Substitutions in a nanobody directed at a Flavobacteriales nucleotidyltransferase domain

The target is a nucleotidyltransferase domain-containing protein from Flavobacteriales. Its site combines a largely hydrophobic helical face with a neighbouring strand and loops bearing charged residues. All structures and outcomes here are model predictions, untested by experiment.

Target: MLKNLIAKDREGFKHLCETHEVASLHAFGSSVAGDFNESSDVDLIVDFKAKDPLRFGELMLALWDKLEGFFGRKVDLLTLRSVKNPVMLSEIDRTKLLVYDGSQAQVLV

Starting nanobody: QVQLQESGGGLVQPGGSLRLSCAASGSFIGVDDVGWYRQDPGKGRELVALIDIDDDPYYAGSVKGRFTISRDNAKNTVYLEMSSLKPEDTAVYYCNAFITLRGGKLRPFWGQGTQVTVSS

The two are predicted to dock like this:
Amino acid sequence: MLKNLIAKDREGFKHLCETHEVASLHAFGSSVAGDFNESSDVDLIVDFKAKDPLRFGELMLALWDKLEGFFGRKVDLLTLRSVKNPVMLSEIDRTKLLVYDGSQAQVLV
Amino acid sequence: QVQLQESGGGLVQPGGSLRLSCAASGSFIGVDDVGWYRQDPGKGRELVALIDIDDDPYYAGSVKGRFTISRDNAKNTVYLEMSSLKPEDTAVYYCNAFITLRGGKLRPFWGQGTQVTVSS
Repeated sequence: MLKNLIAKDREGFKHLCETHEVASLHAFGSSVAGDFNESSDVDLIVDFKAKDPLRFGELMLALWDKLEGFFGRKVDLLTLRSVKNPVMLSEIDRTKLLVYDGSQAQVLV
Repeated sequence: QVQLQESGGGLVQPGGSLRLSCAASGSFIGVDDVGWYRQDPGKGRELVALIDIDDDPYYAGSVKGRFTISRDNAKNTVYLEMSSLKPEDTAVYYCNAFITLRGGKLRPFWGQGTQVTVSS
């Protein structure tokens, strides 16, 4: 379960999101499904507090690297703008789960 | 399978100009955002210019008005036109591209870098 990975170092996860100016982080797809296992990629959708496109791009790359380090596995880090596949958009809408709320600096899993 | 190749760096005097190129090759569906980063030895990379999927350009304050980013989508190539170069522009310049692979996943890629040296 994705929540178990986050629970191993909840404060580290919170700090990572805070220091990268995360406005919201959602999990989706197999990352919220009951068949999530040790070989599963972590599928996440991010939005950042920063409005400057240059800052947004820097944060995206930095956060991607840090999340792969935190989870110890491949992370698929997306924004809604980057998703072109309507099947994937439907899966996201059906399954997405908020795991971090930047307005409250709060881990929700 | 996917490669980015930078070119166009070199040695130039202050006030001079250079044009950098970043060409994407290999098997992919498309190229999304492309950015130019620069790095001094022992320091982190600084994003100086970005062109998004809609071909809208963005610049760091330190280079605005002197650098121009553009894209030729037919050639999968992004350019950085650098003018009025200063010694503080000396760095290795790297392109970073988000590329949509076959299967629809978006992944970041880096080139190997090209040296720009501005010296009096």

Numbering runs sequentially along each chain. Every substitution is in the nanobody, and each mutant is built on and compared with the incumbent, the best design so far.

1. Asp32Thr/Phe98Pro alters a CDR1 aspartate paired with target Lys84 and a CDR3 ring lying against target Met60, Leu61 and Trp64. The mutant ranks lower than the starting design. Its placement is too uncertain to assign contacts. Proline offers less hydrophobic surface and may distort the backbone, although the removed charge could also matter.

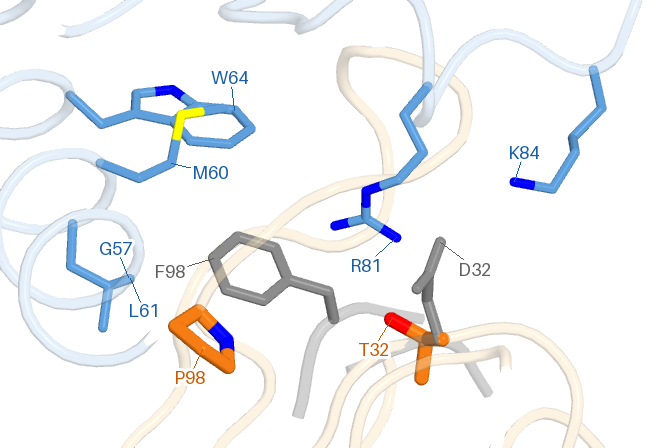
Phe98Pro/Asp32Thr overlaid on the earlier pose near target Met60, Leu61, Trp64 and Lys84, with old side chains gray, new ones orange and target residues blue. In every panel, a dashed line is a polar contact in that particular model; a bond that most other predictions lack is treated as absent in the text.

2. Asp32Asn/Leu106Gln neutralizes the same aspartate and replaces a CDR3 leucine that only grazes target Trp64 and Ser82. The pair is predicted to strengthen binding and becomes the incumbent. Asn32 merely brushes target Ser82, but Gln106 packs against target Leu78 and hydrogen-bonds to the backbone of Leu77. Nanobody Lys105 also gains a salt bridge to target Asp43. An amide plausibly suits the exposed strand backbone better than leucine, which cannot hydrogen-bond through its side chain.

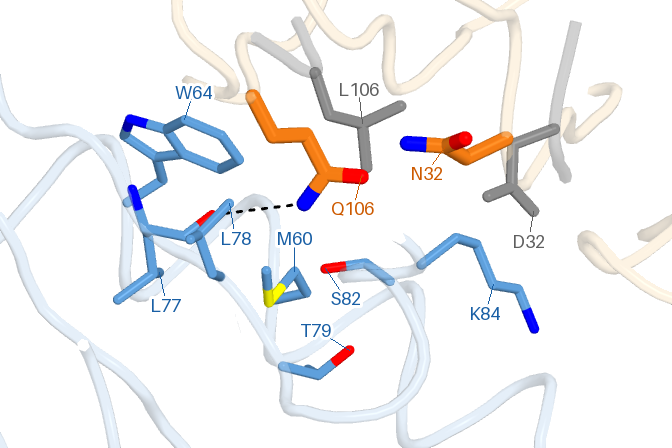
Leu106Gln/Asp32Asn with target Leu77, Leu78, Ser82 and Lys84.

3. In CDR3, Asn96Met/Lys105Tyr replaces an asparagine resting on target Leu61 and a lysine bridging target Asp41, Asp43 and Asp76. Predicted binding weakens sharply. Met96 has no stable partner, and Tyr105 only skims target Leu78 and Met88. Elsewhere, nanobody Asp52 and Asp54 lose their salt bridges to target Arg81, and Phe98 leaves target Trp64. Removing a positive charge from the acidic cluster may loosen the whole interface.

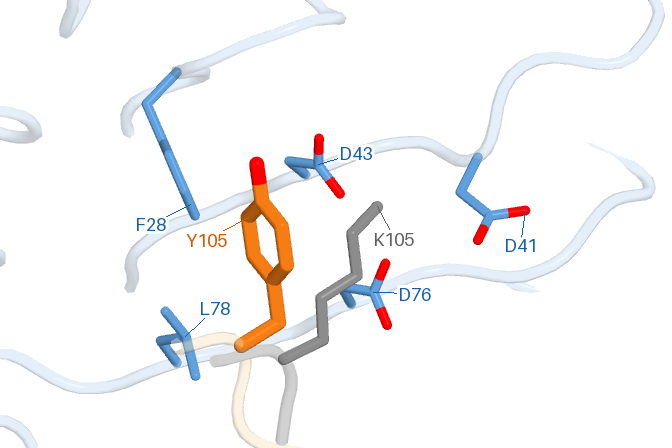
Lys105Tyr beside target Asp41, Asp43, Asp76 and Leu78.

4. Asn32Asp/Asp52Tyr restores the aspartate where Asn32 brushes target Ser82, and removes a CDR2 salt bridge to target Arg81. This mutant ranks far lower. Asp32 finds no lasting contact, while Tyr52 lies against target Pro53 and Arg81. Nanobody Gln106 trades its bond to the target Leu77 backbone for one to Ser82, and nanobody Leu50 and Phe98 lose packing. A bulky neutral ring is probably a poor substitute for a charge partner to the arginine.

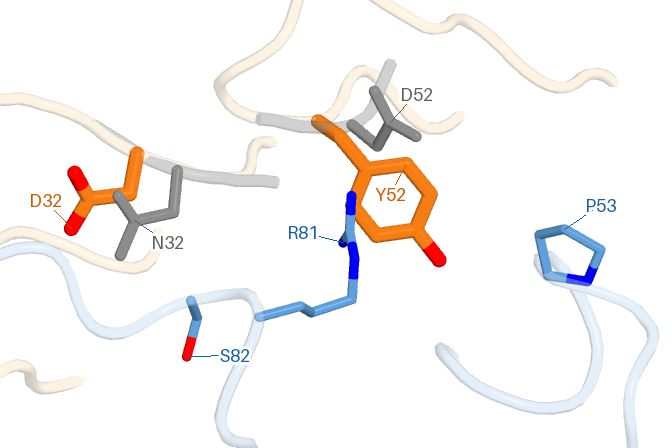
Asp52Tyr/Asn32Asp near target Pro53, Arg81 and Ser82.

5. Asp54Asn/Pro108Ala changes a CDR2 aspartate paired with target Arg81 and Lys84, and a CDR3 proline seated against target Leu61 and Trp64. The combination is predicted to diminish binding greatly. No reliable pose emerges, so the lost charge and the lost ring are both possible causes.

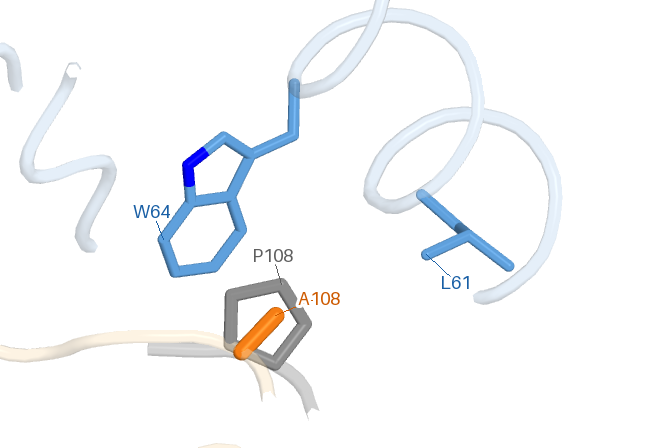
Pro108Ala next to target Leu61 and Trp64.

6. Tyr59Arg/Pro108Ala couples the same proline substitution with a change to a CDR2 tyrosine at the fringe of target Leu54. It ranks far below the incumbent, again without a dependable pose. The shared alanine points to Pro108, whose ring may both cover the hydrophobic helix and stiffen the loop, though neither mutant tests it alone.

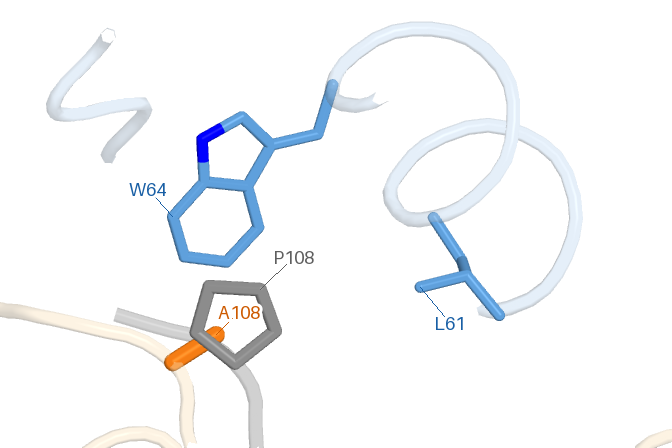
Pro108Ala with target Leu61 and Trp64.

7. Gly30Arg/Phe98Trp adds a side chain at a CDR1 position with no stable contact and enlarges the ring on target Met60, Leu61 and Trp64. Predicted binding strengthens greatly, and the mutant takes over as incumbent. Arg30 packs along target Lys84 and hydrogen-bonds to the Ser82 backbone. Trp98 keeps the phenylalanine's partners, and nanobody Arg107 gains packing on target Lys74. The broader indole may cover the helix more fully while the arginine extends the interface, but their shares cannot be separated.

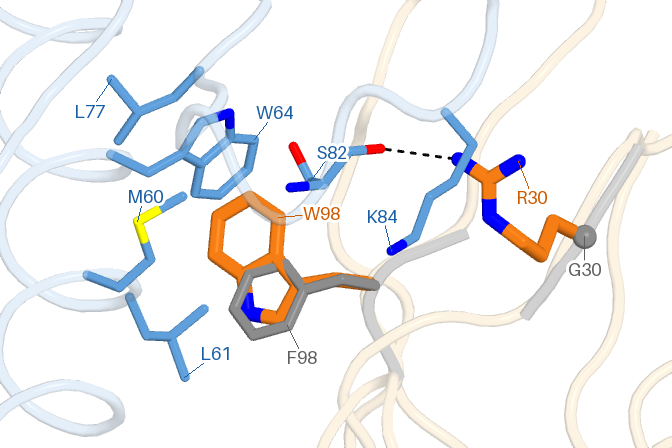
Phe98Trp/Gly30Arg with target Met60, Leu61, Trp64, Ser82 and Lys84.

8. Asp33Ser/Gly104Asn alters a CDR1 residue with no regular partner and a CDR3 glycine in faint contact with target Leu78 and Met88. The mutant ranks higher and is carried forward. Ser33 remains unengaged, whereas Asn104 packs against target Met88. Nanobody Trp98 now reaches target Leu77. Nanobody Gln106 exchanges its earlier Leu77 bond for a backbone-to-backbone one and also bonds to the target Ser82 backbone, while Lys105 gives up target Asp43. CDR3 appears to settle more closely along the strand, though either substitution could be responsible.

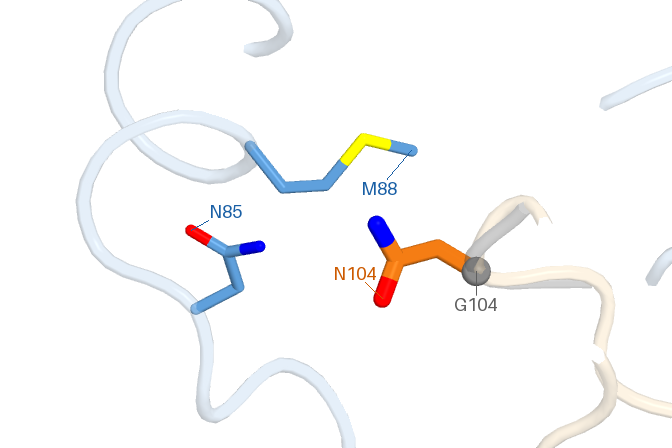
Gly104Asn near target Asn85 and Met88.

9. Tyr58Phe/Pro108Val removes the hydroxyl from a CDR2 ring on target Pro53 and Leu54, and replaces the proline on target Leu61 and Trp64. A large drop in binding is predicted, and the pose becomes unreliable. Valine is hydrophobic and close to proline in size, so if position 108 is the cause, ring shape or backbone restraint probably matters.

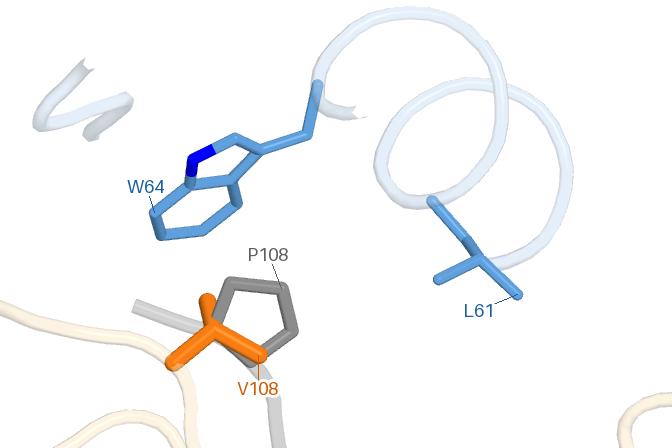
Pro108Val beside target Leu61 and Trp64.

10. Asn104Gly/Gln106Leu returns two CDR3 positions to their starting residues. In the incumbent, Asn104 touches target Met88, and Gln106 hydrogen-bonds to target Leu77 and Ser82 and packs on Leu78 and Ser82. The reversion is predicted to weaken binding. Gly104 makes only glancing contacts, Leu106 retains just target Leu78, and nanobody Trp98 loses target Leu77. Hydrophobic contact alone seems unable to replace the polar links along this strand.

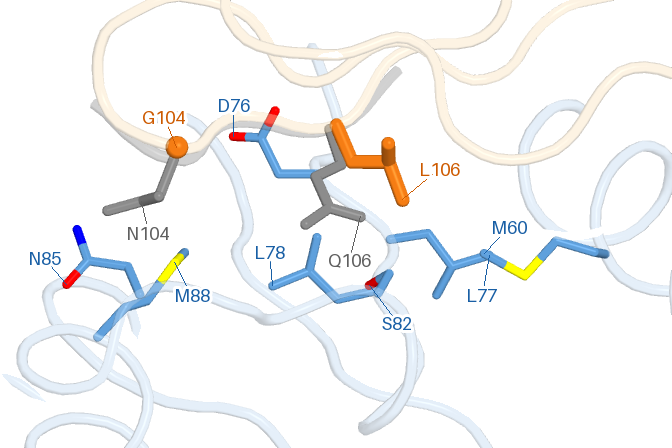
Gln106Leu/Asn104Gly with target Leu77, Leu78, Ser82 and Met88.

11. Tyr58Phe/Asn104Arg again trims the ring on target Pro53 and Leu54, and lengthens the side chain on target Met88. The result ranks lower. Phe58 keeps the tyrosine's partners, which makes Pro108Val the likelier cause of the lost pose in mutant 9. Arg104 reaches target Asn85 as well as Met88. However, nanobody Trp98 loses target Leu77, Lys105 loses its bridge to target Asp76, and Gln106 swaps its backbone pairing with target Leu77 for a side-chain bond. The long arginine may push CDR3 out of position.

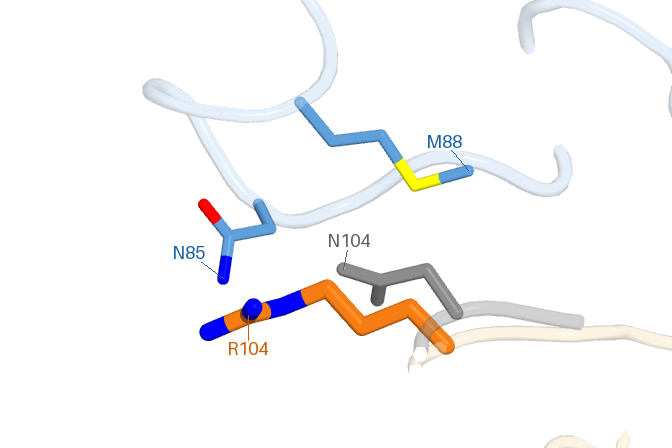
Asn104Arg near target Asn85 and Met88.

12. Arg30Gly/Trp98Phe undoes mutant 7, removing the arginine on target Lys84 and shrinking the ring on target Met60, Leu61, Trp64 and Leu77. Binding is predicted to diminish substantially. Gly30 makes no stable contact, and Phe98 holds only target Met60 and Leu61. Nanobody Gln106 loses its hydrogen bonds to target Ser82 and its backbone pairing with Leu77, reaching that backbone by its side chain instead. The larger residues thus seem to support neighbouring contacts as well as their own.

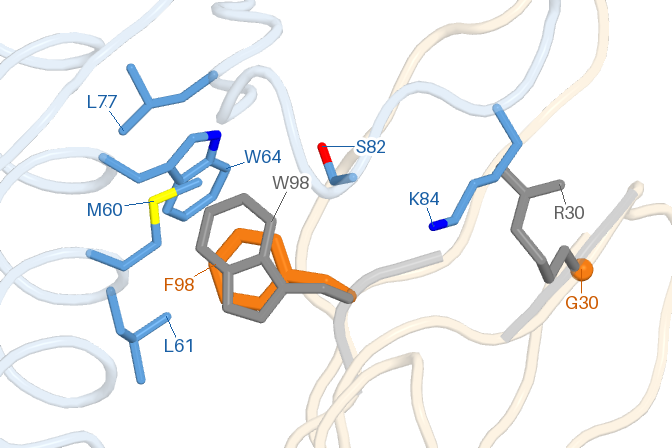
Trp98Phe/Arg30Gly with target Met60, Leu61, Trp64, Leu77 and Lys84.

13. Ile53Val/Tyr59Phe trims two CDR2 residues, one packed against target Lys84 and the other at the edge of target Leu54. The ranking is essentially unchanged, and the incumbent stays. Val53 rests on target Arg81 instead, and Phe59 remains peripheral. Either aliphatic residue can apparently lie along the hydrocarbon stem of a basic side chain.

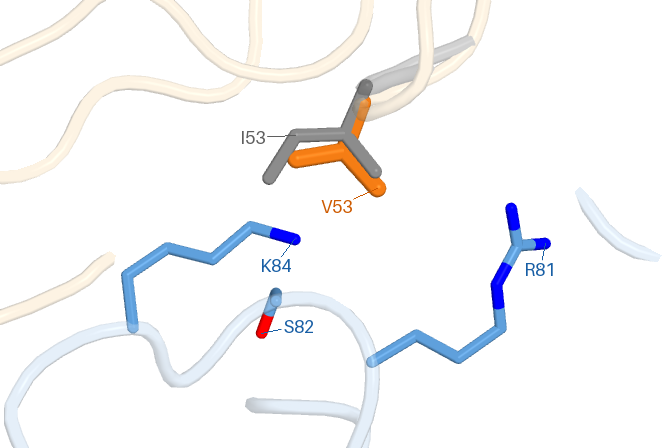
Ile53Val near target Arg81, Ser82 and Lys84.

14. Asp54Gln/Arg107Lys replaces the aspartate paired with target Arg81 and Lys84, and a CDR3 arginine that bridges target Asp41 and Asp76 while lying against Lys74. The mutant ranks much lower. Gln54 scarcely reaches target Arg81, and Lys107 loses the salt bridges and sits near the like charge of target Lys74. Nanobody Trp98 and Gln106 also lose contacts with target Leu77. Positive charge alone may be insufficient at 107, where arginine offers greater reach, although the neutralized position 54 could explain much of the loss.

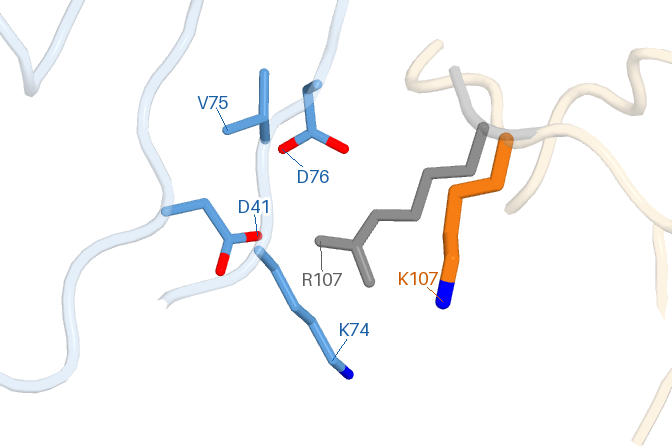
Arg107Lys with target Asp41, Lys74 and Asp76.

15. Asn96Asp/Lys105Leu puts a charge at the position touching target Leu61 and removes the lysine paired with target Asp41 and Asp76. The pair is predicted to weaken binding severely, and no trustworthy pose remains. Both changes look chemically mismatched, with a carboxylate facing a hydrophobic surface and a hydrocarbon facing acids.

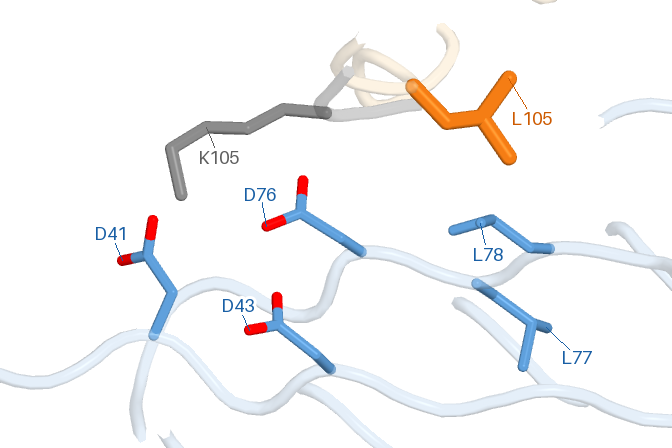
Lys105Leu overlaid on the earlier pose near target Asp41, Asp43 and Asp76.

16. Trp98Val/Lys105Tyr replaces the indole spanning target Met60, Leu61, Trp64 and Leu77, together with the lysine on target Asp41 and Asp76. This mutant falls far lower in the ranking. Val98 reaches only target Trp64, and Tyr105 just grazes target Asp76. Nanobody Asn104 leaves target Met88 and Gln106 loses its backbone pairing with target Leu77. A backbone hydrogen bond gained between nanobody Leu47 and target Glu58 does not compensate, probably because hydrophobic and charged anchors are weakened together.

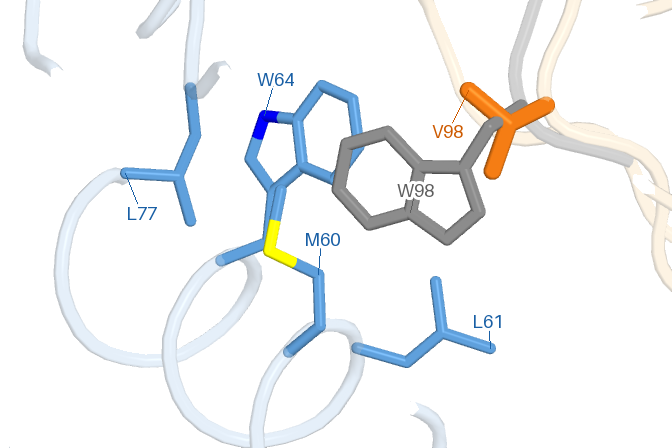
Trp98Val with target Met60, Leu61, Trp64 and Leu77.

The best design overall is mutant 8, which carries Gly30Arg/Asp32Asn/Asp33Ser/Phe98Trp/Gly104Asn/Leu106Gln. It ranks far higher than the starting nanobody, and its interface is predicted with confidence.

Final nanobody: QVQLQESGGGLVQPGGSLRLSCAASGSFIRVNSVGWYRQDPGKGRELVALIDIDDDPYYAGSVKGRFTISRDNAKNTVYLEMSSLKPEDTAVYYCNAWITLRGNKQRPFWGQGTQVTVSS

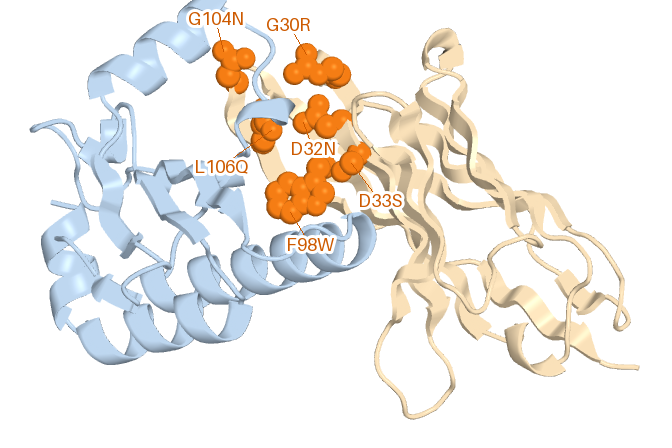
The final complex, with the target pale blue, the nanobody pale orange and side chains that differ from the start shown as orange spheres.

Because substitutions come in pairs, preferences at single positions are inferences. On the target's hydrophobic helix, the predictions favor a large aromatic at nanobody position 98, preferably tryptophan, and proline at 108. Nanobody Tyr37, Asn96 and Trp110 also cover target Leu61, while Leu47, Leu50 and Tyr58 cover target Leu54. Along the target's strand and the residues beyond it, the predictions favor a hydrogen-bonding glutamine at 106 and a compact asparagine at 104.

Charges should be complementary, with nanobody Lys105 and Arg107 facing target Asp41 and Asp76, and nanobody Asp52 and Asp54 facing target Arg81. Arginine at 30 is also favored, packing along target Lys84, while conservative trimming at 53 and 59 is tolerated. The predictions argue against replacing Pro108, shrinking the ring at 98, neutralizing the charges at 52, 54 or 105, or shortening Arg107 to lysine.